Q: A lone aspartate stands out on a largely uncharged patch of strands and loops. What protein is this, and what faces it?

A: The target is a spore coat protein U/FanG domain-containing protein from Planctobacterium marinum, possibly just one domain, and the binder is a nanobody. All structures and outcomes here are computed, not measured.

Q: Here are the sequences, with the nanobody numbered sequentially.

Target: MKYASGSALVAIVTIAALQANAKISLEDTAQTSFDIGGEIAAECKVSNATSDNATSLDLSNASAQTAGTLSVWCNTGQNVADTTYSSANNGFLIDESGNQIAYNINVGDQANSLSLSSPQTVQQANGTGTGGDSEATDVAIIPQVNGFESSGSYSDTISVTVTYN

Starting nanobody: QVQLQESGGGSVQPGGSLTLSCAASGYTKKINAMGWFRQAPGKENEGVAAILILTGSATYADSVKGRFTISRDNAKDTVYLRMNSLKPEDTAIYYCASAQAMNLDPDQYDYWGQGTQVTVSS

Co-folded model of the target and the binder:
């Protein structure tokens, strides 16, 4: 640990050893105590692991296809966090010509077939405690397709925001 | 199946207050969010407020922020909408609905109540 001095002058109460006449009294015991303390601010962390298939989904298939996983951790000691999913294209995969394929998502076992036409907030399990995150939550894509979609390269971006409370 | 029953509607003068209740029954384990929606004559159904059942986090339409408060009582499987400072524009049929996620989009809600009328008239 390096003790580089900061420019900010702190009011360090240097307890100069005032030779205060701390006398032992008849009421004193063989024990004494003093308090210590500090604070850790509340925070959340989120990460993802995208599957190799996330950019090569089978858009002719209306079944759920896992696109990746999310890991969530908050230091607040609760096992649930608010996790908000939003889509850059409001729940559509869009190709270079402007053709659109609607899609829904599954979020683990907690929520099925959610549309991202607007942001969706789910109550999602998180890791807690000293070990960091615990379990990854699968995010699956469900294309809303019937087989008559135009050819093209379709894409979207899903953003995930985690808050505690 | 989930069943939702609203109550508490009625007529008030502008500036008045009402509290709506929505009791859930049936298979409530799939309910993660509940919301209040309203439909005025000739208008689309619109989100008013929603709440996450476990965490209690809530969201509101801009038109009602600061005037309406959503809350829940999980022991009774009931959510409330306290409506203060009511305006004639708040006149509508108010619906309770449940979903797997919180949002203000009526198309995202799975189960719906029958609705209760709120009328604010001068």
């Amino acid at each position: 640990m390096k003790y580089a001095s900061g420019s900010a002058l702190v009011a360090i109460v240097t307890i100069a050893a005032l030779q205060a006449n701390a006398k032992i009294s008849l009421e004193d015991t063989a024990q004494t105590s003093f308090d210590i303390g500090g604070e850790i601010a509340a925070e959340c962390k989120v990460s993802n692991a995208t599957s190799d298939n996330a950019t090569s989904l089978d858009l002719s298939n209306a079944s759920a296809q896992t696109a990746g996983t999310l890991s969530v951790w908050c230091n607040t000691g609760q096992n649930v966090a608010d996790t908000t999913y939003s889509s850059a294209n409001n729940g559509f995969l869009i190709d270079e010509s402007g053709n659109q394929i609607a899609y829904n998502i599954n979020v683990g076992d907690q929520a099925n077939s959610l549309s991202l036409s607007s942001p969706q907030t789910v109550q999602q399990a998180n890791g807690t405690g000293t070990g960091g995150d615990s379990e990854a939550t699968d995010v699956a894509i469900i294309p809303q397709v019937n087989g008559f979609e135009s050819s093209g390269s379709y894409s979207d971006t899903i953003s995930v925001t985690v808050t505690y409370n | 199946q989930v069943q939702l029953q609203e109550s508490g509607g009625g007529s008030v003068q502008p500036g008045g207050s009402l509290t709506l209740s929505c009791a859930a029954s049936g298979y409530t384990k799939k309910i993660n969010a509940m919301g209040w929606f309203r439909q005025a004559p000739g208008k689309e159904n619109e989100g008013v407020a929603a709440i996450l059942i476990l965490t209690g986090s809530a969201t509101y339409a801009d038109s009602v922020k600061g005037r309406f408060t959503i809350s829940r009582d999980n022991a009774k499987d009931t959510v409330y909408l306290r409506m203060n400072s009511l305006k004639p524009e708040d006149t509508a049929i108010y619906y309770c609905a449940s979903a797997q996620a919180m949002n203000l989009d009526p198309d995202q809600y799975d189960y719906w109540g029958q609705g209760t009328q709120v009328t604010v008239s001068s």

Where do they meet?

A: The nanobody's CDR2 loop covers that aspartate, target Asp82, along with Val80 and Gln123. CDR3 lies along the target's stretch from Ala111 to Thr121, and CDR1 reaches target Gln110. Substitutions are always in the nanobody, each round building on the incumbent, the best design so far.

Q: Round 1 makes Leu54Pro and Ser57Asn in CDR2, with Ala101Phe and Asn103Tyr in CDR3. What happens?

A: The set is expected to reduce affinity sharply. No reliable pose emerges. Ala101 and Asn103 sit against target Gln120, where aromatic rings may not fit, and proline could distort the backbone that bonds to target Gln123.

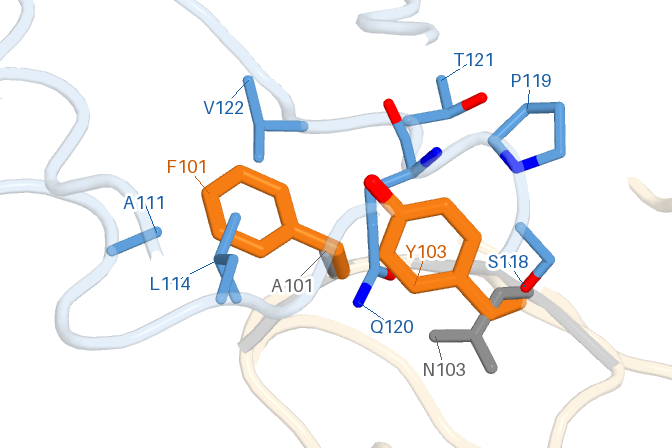
Ala101Phe and Asn103Tyr overlaid on the earlier pose near target Leu114 and Gln120, with old side chains gray, new ones orange and target residues blue. Each close-up shows one of several predicted models, with close polar atoms joined by dashes; a bond that most other predictions lack is treated as absent in the text.

Q: Round 2 brings Asn32Gln and Met34Val in CDR1. How do they fare?

A: They are expected to enhance affinity and give a new incumbent. The contacts don't explain why: position 32 trades a hydrogen bond to the target's Gln110 backbone for glancing contacts, and neither residue at 34 steadily touches the target.

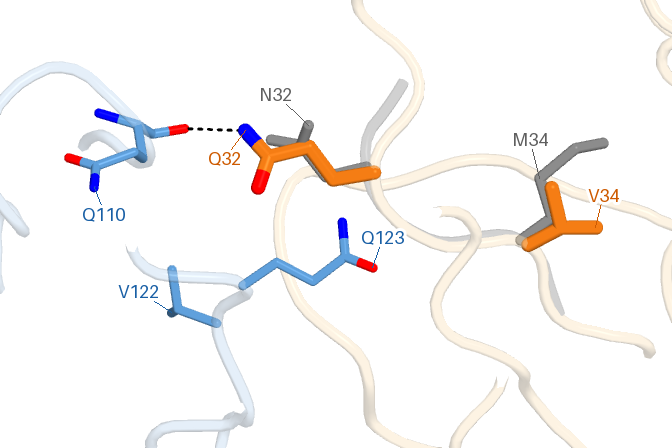
Asn32Gln and Met34Val with target Gln110, Val122 and Gln123.

Q: What about Leu52Ile in CDR2 and Met102Glu in CDR3, in round 3?

A: A large reduction in affinity is expected, and the complex becomes uncertain. Leu52 and Met102 both pack against target Thr121, and Met102 pairs with its backbone. Altered branching or a partly buried charge could spoil that fit.

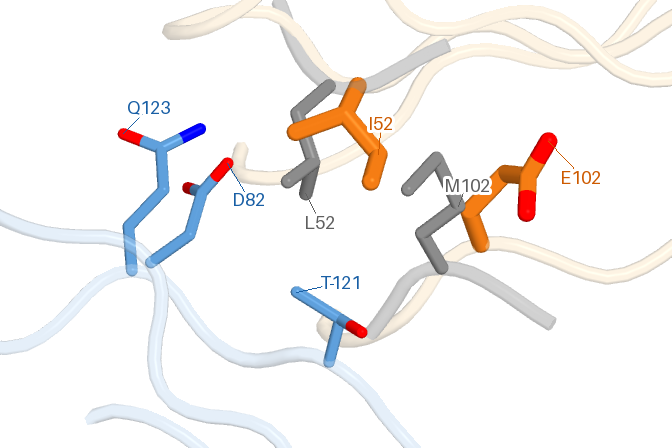
Leu52Ile and Met102Glu with target Asp82, Thr121 and Gln123.

Q: And round 4, Thr55His in CDR2 with Gln108Phe in CDR3?

A: These are expected to reduce affinity greatly, leaving no dependable pose. Thr55 hydrogen-bonds to target Asp82, and Gln108 to target Ser115, Ser117 and Gln120. Phenylalanine's side chain cannot make such bonds, and histidine's ring may sit awkwardly.

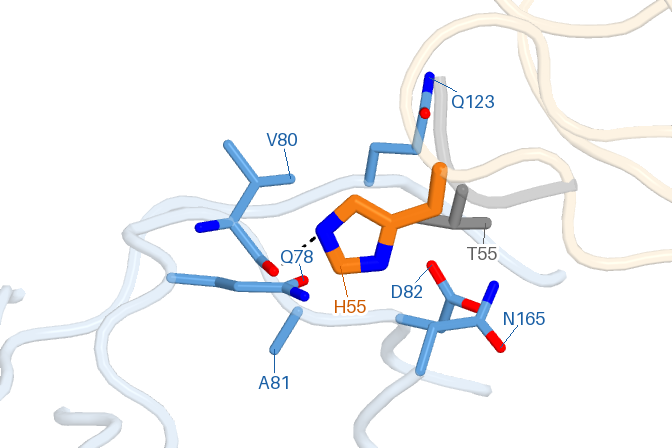
Thr55His with target Val80, Asp82 and Gln123.

Q: Round 5 pairs Ile53Pro in CDR2 with Gln100Phe in CDR3. The result?

A: The pair is expected to reduce affinity. Phe100 packs against target Leu114 and Val122 but gives up the bond to the target's Asn112 backbone, while Pro53 loses a backbone bond to target Gln123. The new packing apparently fails to compensate.

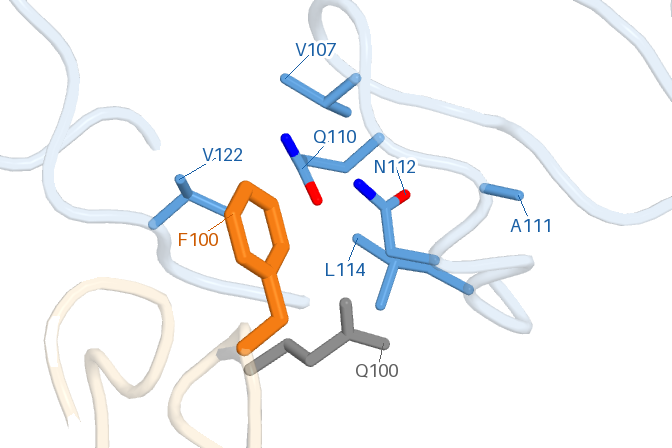
Gln100Phe with target Asn112, Leu114 and Val122.

Q: What of Leu54Ala, Gln100Leu, Met102Ser and Gln108His in round 6?

A: Affinity is expected to fall steeply, and the nanobody finds no settled position. Leucine cannot replace Gln100's side-chain bonding, and smaller residues at 54 and 102 probably offer less packing against target Gln123 and Thr121.

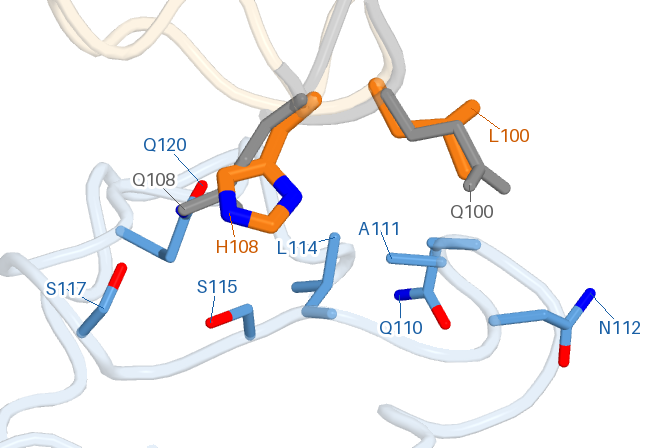
Gln108His and Gln100Leu overlaid on the earlier pose near target Asn112, Ser115 and Gln120.

Q: Round 7 introduces Thr55Val and Ala101Val. What follows?

A: They are expected to reduce affinity heavily. The pose is unresolved. Valine has threonine's shape without the hydroxyl for target Asp82, and at 101 it may crowd target Leu114 and Gln120. Either could be responsible.

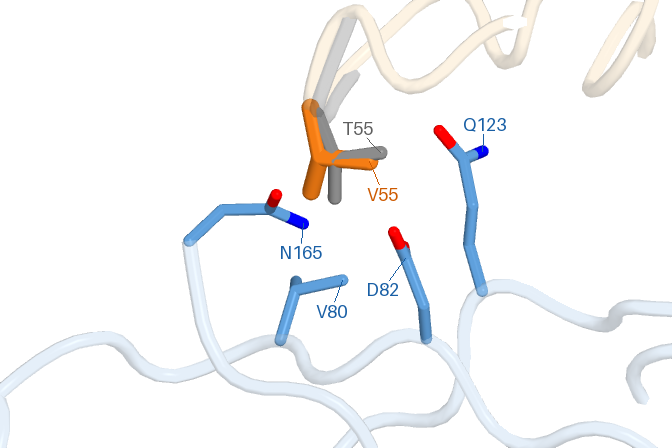
Thr55Val overlaid on the earlier pose near target Val80 and Asp82.

Q: How does round 8 go, with Leu52Met and Ser57Asn?

A: This pair is expected to enhance affinity and becomes the incumbent. Flexible Met52 extends its packing to target Val122, Asn57 keeps a bond to target Asp82, and Gln100 gains contact with target Leu114. That may outweigh the backbone bonds to target Gln123 lost at 54 and 55.

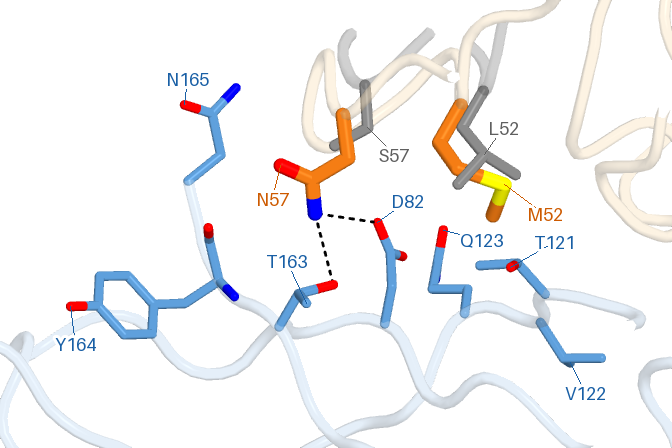
Leu52Met and Ser57Asn with target Asp82, Val122 and Gln123.

Q: And Lys30Met in CDR1 with Leu54Gly, in round 9?

A: Affinity is expected to stay about level, so the incumbent stands. Lys30's bond to the target's Asp109 backbone and Leu54's packing on target Gln123 both fade, suggesting neither is essential here.

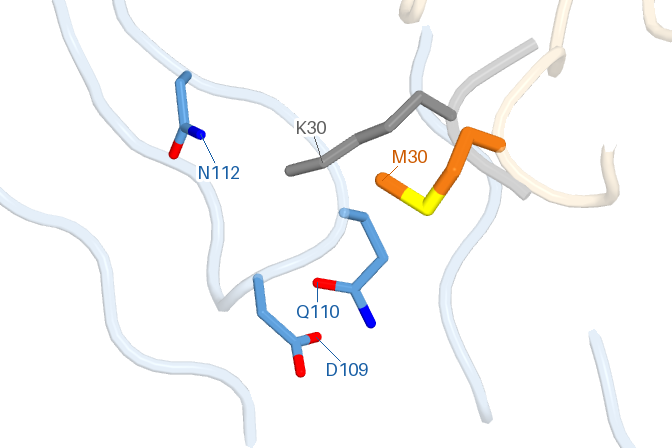
Lys30Met with target Asp109, Gln110 and Asn112.

Q: Round 10 combines Met52Leu, Thr55Asp, Gly56Leu and Asp105Ser. What is predicted?

A: The combination is expected to reduce affinity markedly. Asp55 puts a negative charge beside target Asp82, replacing a hydrogen bond with likely repulsion. Packing on target Thr121 also goes, Leu56 finds no steady partner, and Ser105's new bond to target Ser118 seems too little to help.

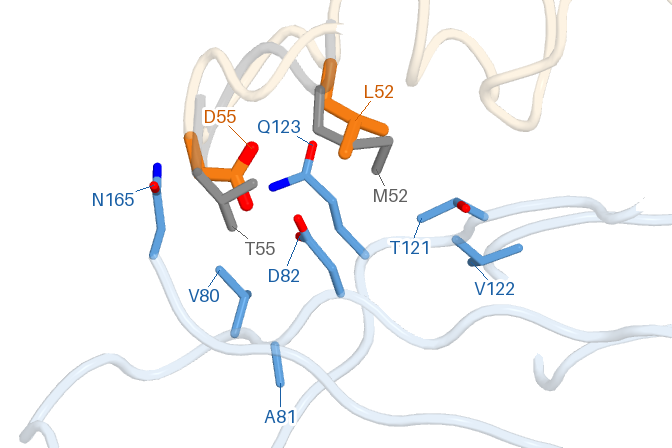
Thr55Asp and Met52Leu with target Asp82, Thr121 and Gln123.

Q: What do Leu54Asn, Thr55Arg, Asp105Phe and Gln108Asn do in round 11?

A: A major loss of affinity is expected, with no trustworthy pose. Arginine complements target Asp82 in charge but may be too large for Thr55's place, and Asn108 may fall short of target Gln120.

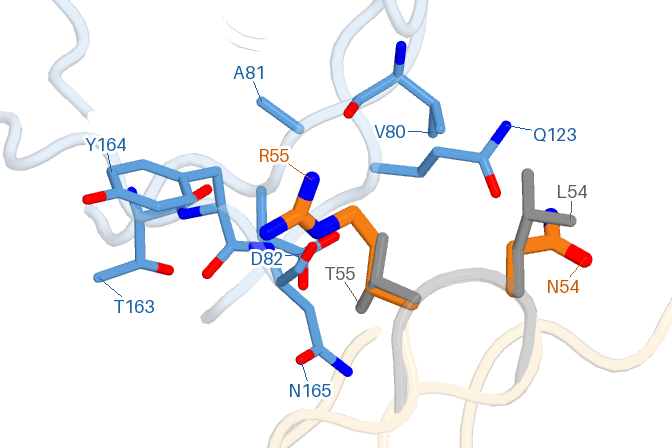
Thr55Arg and Leu54Asn overlaid on the earlier pose near target Asp82 and Gln123.

Q: And round 12, with Leu54Val, Gly56Ala, Asn103Tyr and Asp105Tyr?

A: These are expected to reduce affinity severely. The placement is unclear. Asn103 bonds to target Gln120 and Asp105 grazes target Ser117 and Ser118, so two tyrosines may overfill that corner.

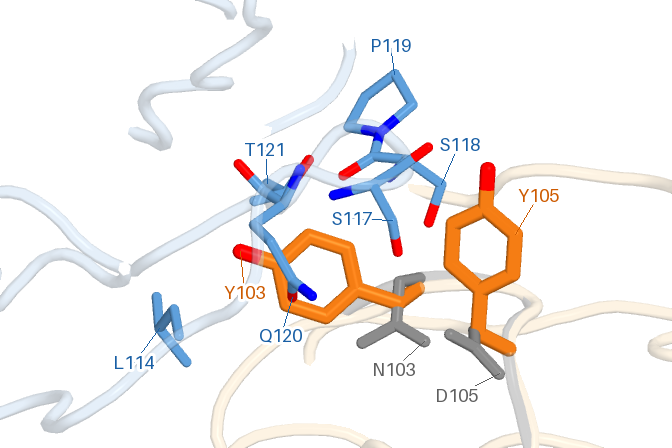
Asn103Tyr and Asp105Tyr overlaid on the earlier pose near target Ser117, Ser118 and Gln120.

Q: Round 13 makes Asn103Gln and Gln108Ser. How does it compare?

A: It is expected to reduce affinity by a wide margin. Both hydrogen bonds to target Gln120 vanish: Gln103 only packs there, and Ser108 hardly reaches it. Both remain polar, so side-chain length appears to matter.

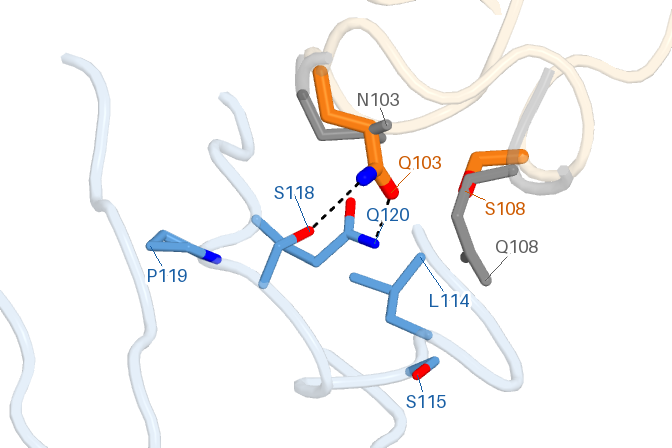
Asn103Gln and Gln108Ser with target Ser115 and Gln120.

Q: What comes of Thr55Gln and Asn57His in round 14?

A: Little change in affinity is expected, and the incumbent stays. Gln55 bonds to target Gln78 and the Val80 backbone instead of Asp82, while His57 bonds to target Asp82 and Asn165. The added contacts bring no evident gain.

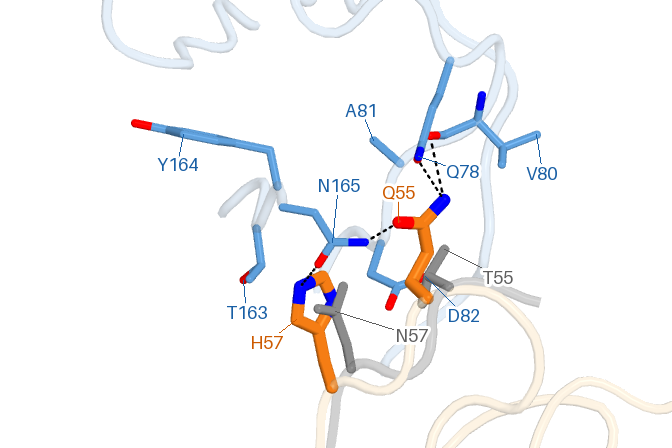
Thr55Gln and Asn57His with target Gln78, Val80, Asp82 and Asn165.

Q: Round 15 has Met52Leu, Ile53Thr, Asn57Ser and Gln100Asp. The outcome?

A: Together they are expected to enhance affinity, making a new incumbent. Leu52 packs less widely, but Thr53 bonds to target Gln123 through both side chain and backbone, and the backbone bonds from 54 and 55 return. Ser57 still holds target Asp82, while Asp100 keeps the bond to target Asn112 and packs on Gln110. The network around Gln123 plausibly helps, though no substitution is isolated.

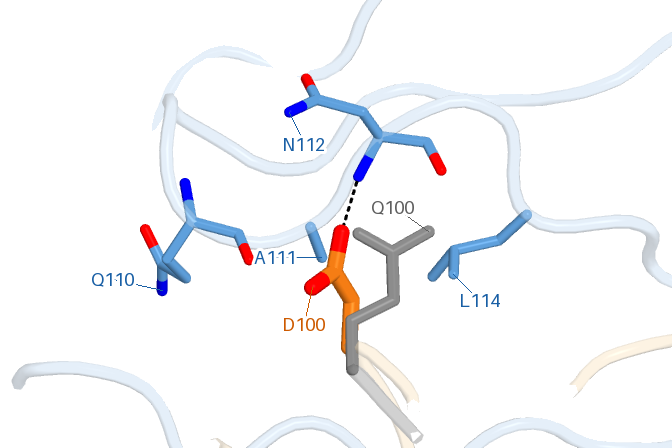
Gln100Asp with target Gln110, Ala111 and Asn112.

Q: And Lys29Ser, Gln32Arg, Thr53Ile and Asp100Gln in round 16?

A: They are expected to reduce affinity substantially. Arg32 and Ile53 lose the side-chain bonds to target Gln123, a likely cost, and Gln100 no longer packs on target Gln110.

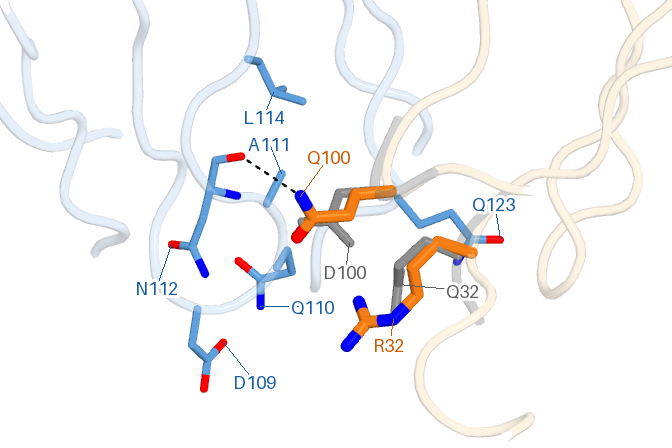
Asp100Gln and Gln32Arg with target Gln110, Asn112 and Gln123.

Q: Round 17 pairs Leu52Pro with Asp100Asn. What happens?

A: Affinity is expected to drop sharply, and no convincing complex forms. Proline may bend CDR2 away from target Gln123. Asparagine keeps Asp100's shape but removes its charge near target Asn112, an effect that cannot be separated here.

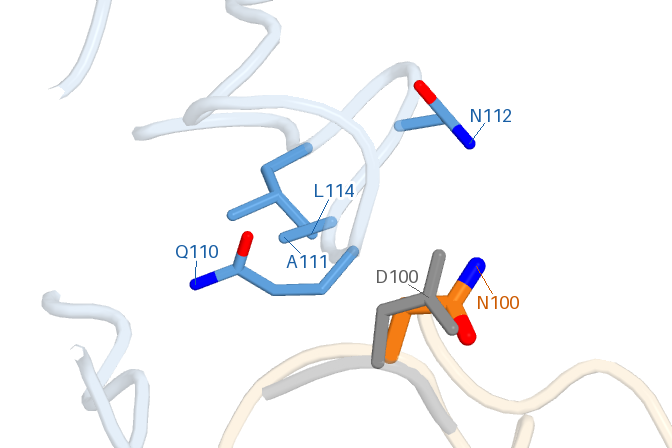
Asp100Asn overlaid on the earlier pose near target Gln110 and Asn112.

Q: What about Leu52Pro, Leu54Pro, Thr55Ala and Asp100Phe in round 18?

A: This set is expected to reduce affinity greatly, without a reliable pose. Prolines could deform the loop that holds target Gln123, while Ala55 and Phe100 lack polar groups for target Asp82 and Asn112.

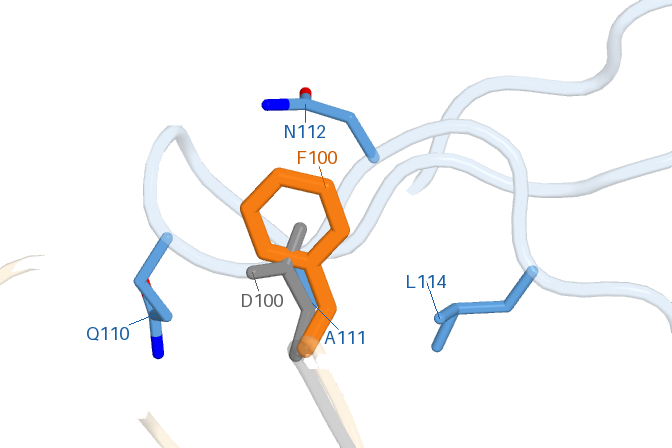
Asp100Phe overlaid on the earlier pose near target Ala111 and Asn112.

Q: Which design is best overall?

A: The one from round 15, which differs from the start by Asn32Gln, Met34Val, Ile53Thr and Gln100Asp. It is expected to enhance affinity greatly over the starting nanobody, and its interface is confidently modelled.

Final nanobody: QVQLQESGGGSVQPGGSLTLSCAASGYTKKIQAVGWFRQAPGKENEGVAAILTLTGSATYADSVKGRFTISRDNAKDTVYLRMNSLKPEDTAIYYCASADAMNLDPDQYDYWGQGTQVTVSS

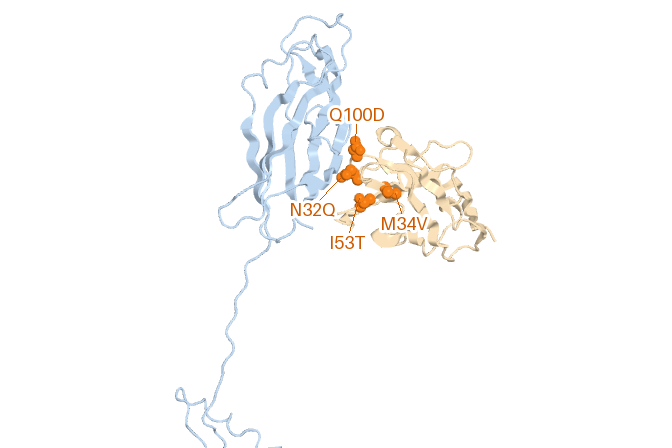
The whole final complex, with the target pale blue, the nanobody pale orange and side chains that differ from the start as orange spheres.

Q: What does this target want from a binder?

A: The predictions favor well-placed hydrogen bonds from modestly sized side chains. Target Gln123 is served by the nanobody's Gln32, Thr53 and the backbone at 53 to 55, with leucine or methionine packing from 52. Target Asp82 suits neutral donors such as Thr55 and Ser57, with some latitude in shape.

In CDR3, they favor Asp100 against the target's Asn112 backbone, small Ala101 beside target Leu114, Met102 along target Thr121, and Asn103 and Gln108 bonded to target Gln120.

They disfavor prolines in CDR2, negative charge beside target Asp82, aromatic rings in this stretch of CDR3, and changes of length at 103 and 108. Because substitutions always come in groups, each preference is an inference.